# Mutational analysis of a nanobody designed against a C_GCAxxG_C_C family protein

The target was a bacterial C_GCAxxG_C_C family protein.

Target sequence: MYEDKHKGCARCTVAALQDAIDFIPADEALFRTASCLDGGATPDNSASCGAFTGSGMVIGWLCGTERFGDNSLSHELIHKVHKRFKEEHGSVICKKVRKSADGKCPEVVGMAAKWTAEILLRQFAQYE

Starting nanobody, numbered sequentially along the chain: EVQLVESGGGLVQAGGSLRLSCVASGITSGLYHMAWYRQPPGNERDWVATILRNGTAYADSVKGRFTVSRDNAKNTLYLQMNSLEPEDTATYYCWDIQRKIWGQGTLVTVSS

All structures and effects on binding described here were computational estimates, not measurements.

1. Benchmarked against the starting nanobody, the first parent sequence, the T56I/Q98V variant ranked about equally for predicted binding. Position 56 in CDR2 only grazed target F23 with either side chain. In CDR3, Q98 had hydrogen-bonded to target D70 and S72, whereas valine rested against target L73. Nonpolar contact, and a new backbone bond from nanobody R53 to target L62, may have offset the loss. Neither mutation was kept.

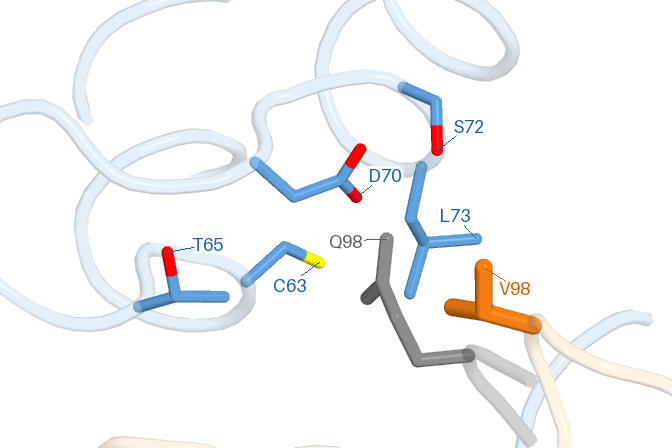
Q98V near target D70, S72 and L73, with the old side chain in gray, the new in orange and the target's residues in blue. Each close-up shows one of several predicted models, with close polar atoms joined by dashes; the text counts only contacts that most of the models share.

2. Following Y32K and Q98Y, the complex was predicted to be less stable, and the parent sequence was retained. Y32 in CDR1 had lain against target T65 and E66, while Q98 bonded to target D70 and S72. The variant could not be placed reliably on the target, so no new contacts explained the decline.

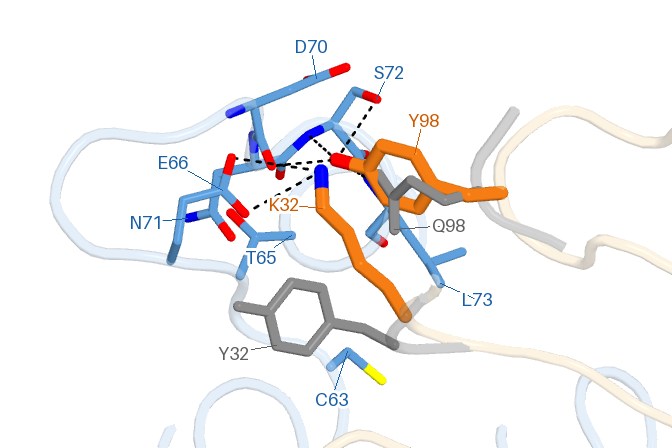
Y32K and Q98Y near target T65, E66, D70 and S72.

3. According to the structural model, R53N left binding essentially unaffected and was not adopted. Arginine at this CDR2 position had contacted target T65 and hydrogen-bonded to its backbone; asparagine did the same with neighboring G64. The target loop apparently needed a hydrogen-bonding partner here more than a positive charge.

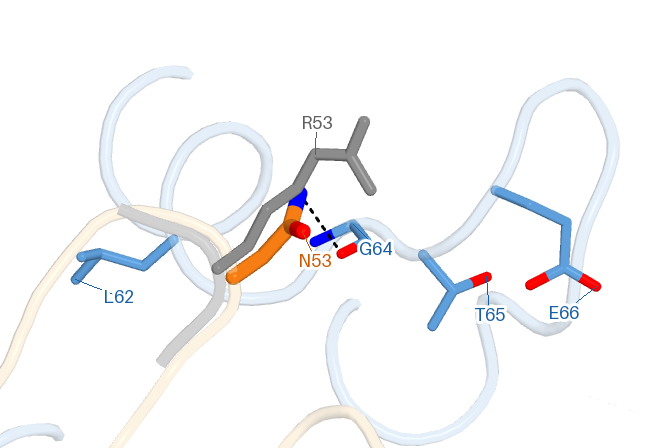
R53N beside target G64 and T65.

4. Compared with the parent sequence, the A57V/I97F variant ranked higher for predicted binding and replaced it. In CDR2, valine kept the contact of alanine with target F23 and added A125. In CDR3, phenylalanine extended the contact of isoleucine with target F124 to Q123. Nanobody Q98 engaged target D70 more closely, although framework K63 lost its salt bridge to target D22. Fuller coverage of the two target phenylalanines was a plausible cause, but neither mutation was tested alone.

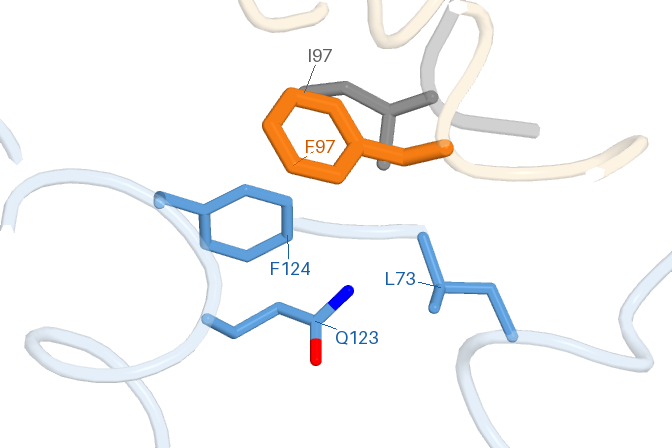
I97F near target L73, Q123 and F124.

5. With R53N and N54R, both in CDR2, the modelled complex was about equally stable, and the parent sequence stood. R53 had bonded to the backbone of target G64 and T65, whereas asparagine now only brushed L62 and G64. Position 54 lay against target W61 before and after, and nanobody Q98 lost its bond to target S72. The contacts did not explain why these losses were tolerated.

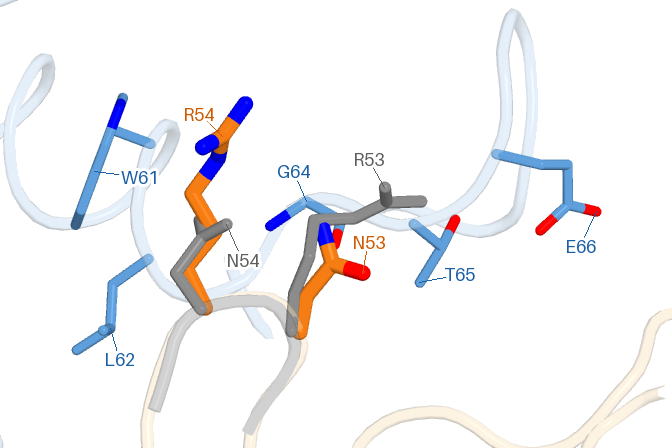
R53N and N54R near target W61, L62, G64 and T65.

6. In the model, S29A with Y32K decreased binding, and both CDR1 mutations were discarded. Alanine lost the marginal contact of S29 with target E66. Y32 had covered target T65 and E66 and hydrogen-bonded to the latter; lysine offered only a salt bridge to E66. Nanobody R53, V57 and Q98 also lost contacts. An exposed ion pair, competing with water, was perhaps a poor substitute for a broad aromatic ring.

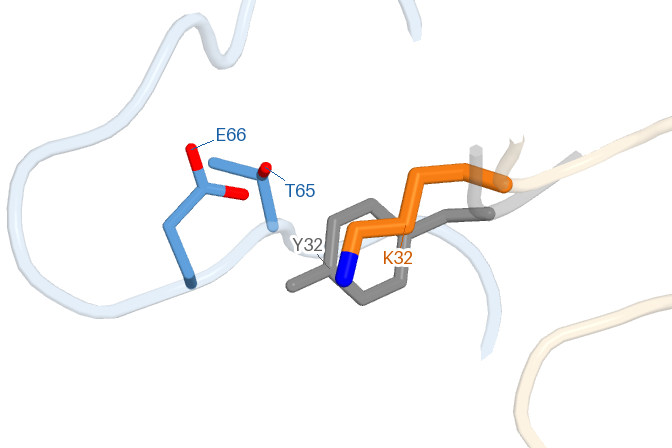
Y32K beside target T65 and E66.

7. The H33N/Q98N variant ranked above the parent sequence for predicted binding and was carried forward. In CDR1, N33 preserved the contacts of histidine with target C63 and L73 and added a hydrogen bond to the C63 backbone. The shorter N98 gave up its predecessor's bonds to target D70 and S72. Nanobody R53 and N54 gained backbone bonds to target L62, while F97 lost target Q123. Together, the smaller residues may have seated the nanobody closer to the helix ending at C63.

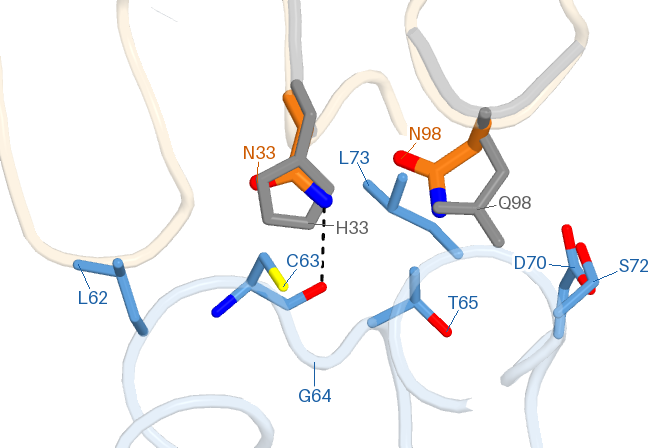
H33N and Q98N near target C63, D70, S72 and L73.

8. After N33R and N98D, the complex was predicted to be far less stable, and the parent sequence was kept. N33 had fitted against target C63 and L73, with N98 lightly touching the surface around target D70. No dependable binding geometry emerged for the variant. Crowding by arginine, or repulsion between the new aspartate and target D70, could only be conjectured.

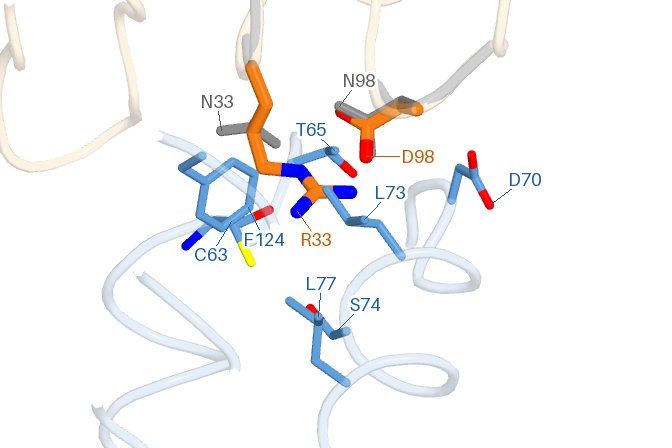
N33R and N98D, laid onto the pose of the parent sequence, near target C63, D70 and L73.

9. The structural model indicated that G55A increased binding, and this variant became the parent sequence. Glycine in CDR2 had scarcely reached target F23, whereas the alanine methyl group settled against it. Nanobody V57 lost its contact with target A125. The gain belonged to this single mutation and probably reflected added hydrophobic contact, perhaps with some stiffening of the loop.

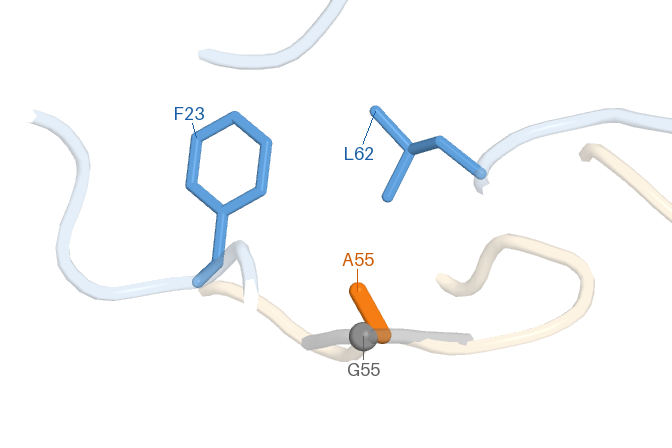
G55A near target F23 and L62.

10. Set against the parent sequence, the N54H/N98Y variant ranked lower for predicted binding and was dropped. Histidine still touched target W61 but lacked the bonds of N54 to the W61 and L62 backbone. Position 98 moved from target L73 to a hydrogen bond with D70, and nanobody R53 lost contact with target C63. The new bond seemingly did not repay these losses; as in trial 2, tyrosine at 98 accompanied a decline.

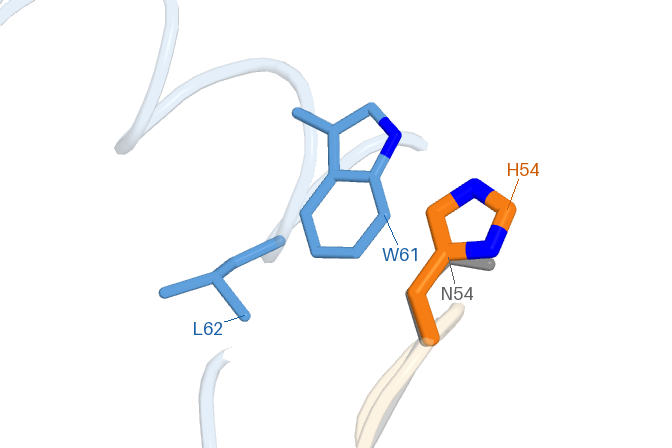
N54H beside target W61 and L62.

11. Following A55P and V57S, the modelled complex was much less stable, and neither was retained. Both original residues had rested on target F23. Proline touched F23 and D22, but serine made no lasting contact. The nanobody shifted: Y32 left target T65 and E66, and N33 bonded to the backbone of target L62 instead of C63. Backbone restriction by proline, a polar group beside F23, or both may have disturbed the fit.

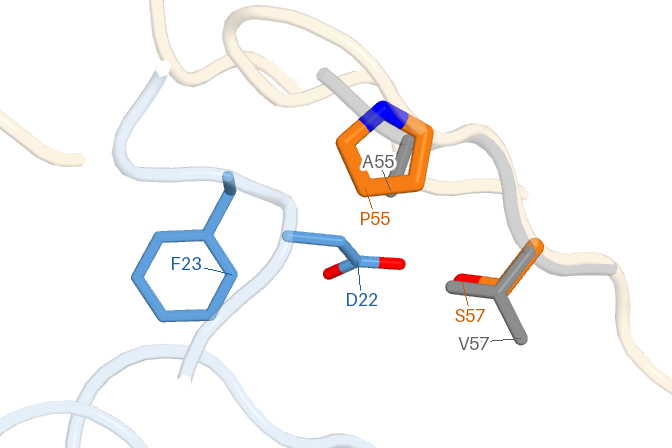
A55P and V57S near target D22 and F23, with the old nanobody laid onto the new pose.

12. According to the model, N33Y with V57A sharply decreased binding, leaving the parent sequence in place. Tyrosine preserved the contacts of N33 and added a bond to the target G64 backbone, and alanine still touched target F23. Elsewhere, nanobody Y32, W47 and R53 lost interactions with target T65, Q126 and L62, respectively. The large ring may have displaced its neighbors, although V57A also undid part of trial 4.

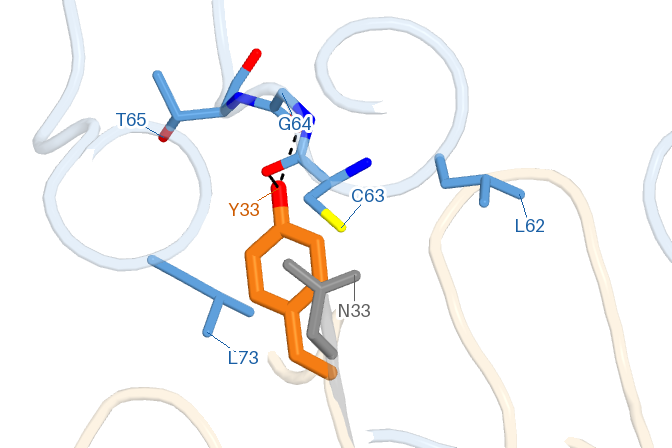
N33Y near target C63, G64 and L73.

13. The L52I/F97W variant ranked far below the parent sequence for predicted binding and was set aside. In CDR2, leucine had bridged target L62 and F124; isoleucine touched F23 and F124 instead. Tryptophan added target Q123 to the F124 contact of F97. The nanobody moved, separating its N33 from target C63 and its Y32 from target E66. Altered branching or extra bulk around F124 may have forced this displacement.

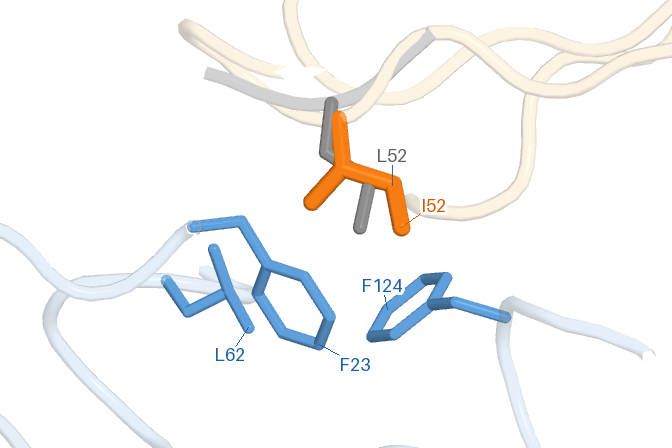
L52I near target F23, L62 and F124, with the old nanobody laid onto the new pose.

14. With L52A and R53G, the complex was predicted to be far less stable, and both were rejected. Alanine still touched target L62 and F124, though with much less surface than leucine. Glycine kept the backbone bond to target L62 but lost the interactions of arginine with C63 and T65. Nanobody N54 also detached from target W61 and L62, suggesting that one or both truncated side chains had helped to position CDR2.

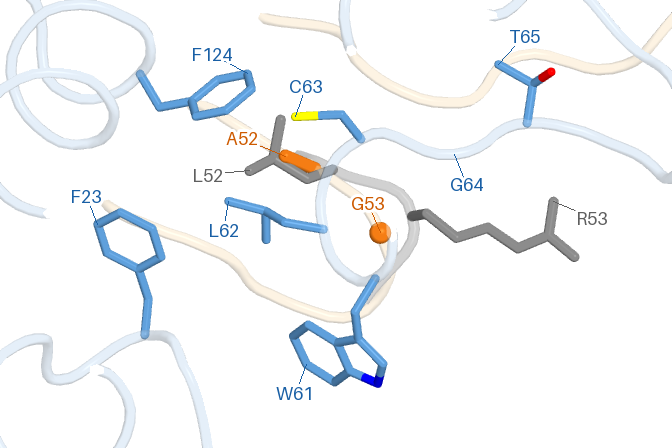
L52A and R53G near target W61, L62, C63, T65 and F124.

15. In the structural model, K100L decreased binding and was not kept. Lysine in CDR3 had formed a salt bridge with E76 on a target helix, whereas leucine found no consistent partner. As the only mutation, it suggested that this charge pairing contributed to the interface.

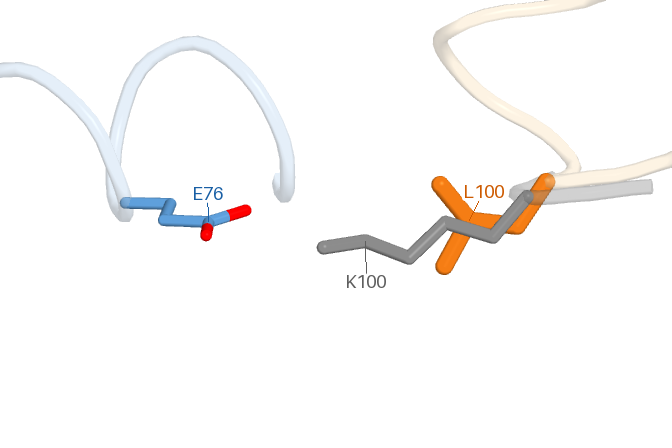
K100L beside target E76.

16. Benchmarked against the parent sequence, the Y32D/V57L variant ranked lower for predicted binding and was not adopted. Aspartate kept the contact of tyrosine with target T65 but lost E66, which would be expected to repel it. Leucine reached target F124 as well as F23, while nanobody R53 traded target C63 and T65 for E66. The declines with both lysine and aspartate hinted that the ring at 32 mattered, although it was never replaced alone.

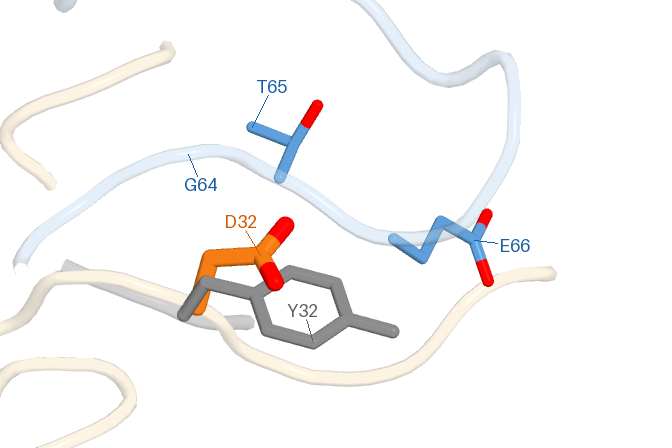
Y32D near target T65 and E66.

The best design was that of trial 9, carrying H33N, G55A, A57V, I97F and Q98N. It ranked far above the starting nanobody for predicted binding, with moderate confidence in the modelled interface.

Final sequence: EVQLVESGGGLVQAGGSLRLSCVASGITSGLYNMAWYRQPPGNERDWVATILRNATVYADSVKGRFTVSRDNAKNTLYLQMNSLEPEDTATYYCWDFNRKIWGQGTLVTVSS

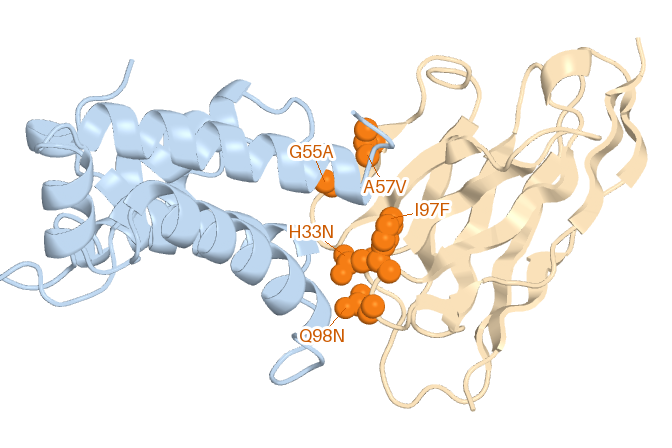
The final complex, with the target in pale blue, the nanobody in pale orange and the side chains that differ from the start as orange spheres.

The predictions favored a nanobody that covered target F23, L62 and F124 with closely fitted nonpolar groups: leucine at 52, alanine at 55, valine at 57 and phenylalanine at 97, supported by framework W47 and T50. They also favored hydrogen bonds to the target backbone from W61 to T65, supplied by asparagines at 33 and 54 and by arginine at 53, where asparagine also served. Tyrosine at 32 suited target T65 and E66, a modest uncharged residue at 98 suited the surface near L73, and lysine at 100 paired with E76.

Loss of that lysine was predicted to weaken binding. Other changes to avoid, on the less certain evidence of paired mutations, were charge at 32, arginine or tyrosine at 33, tyrosine or aspartate at 98, tryptophan at 97, and reshaping of CDR2 by isoleucine or alanine at 52, glycine at 53, histidine at 54, proline at 55 or serine at 57.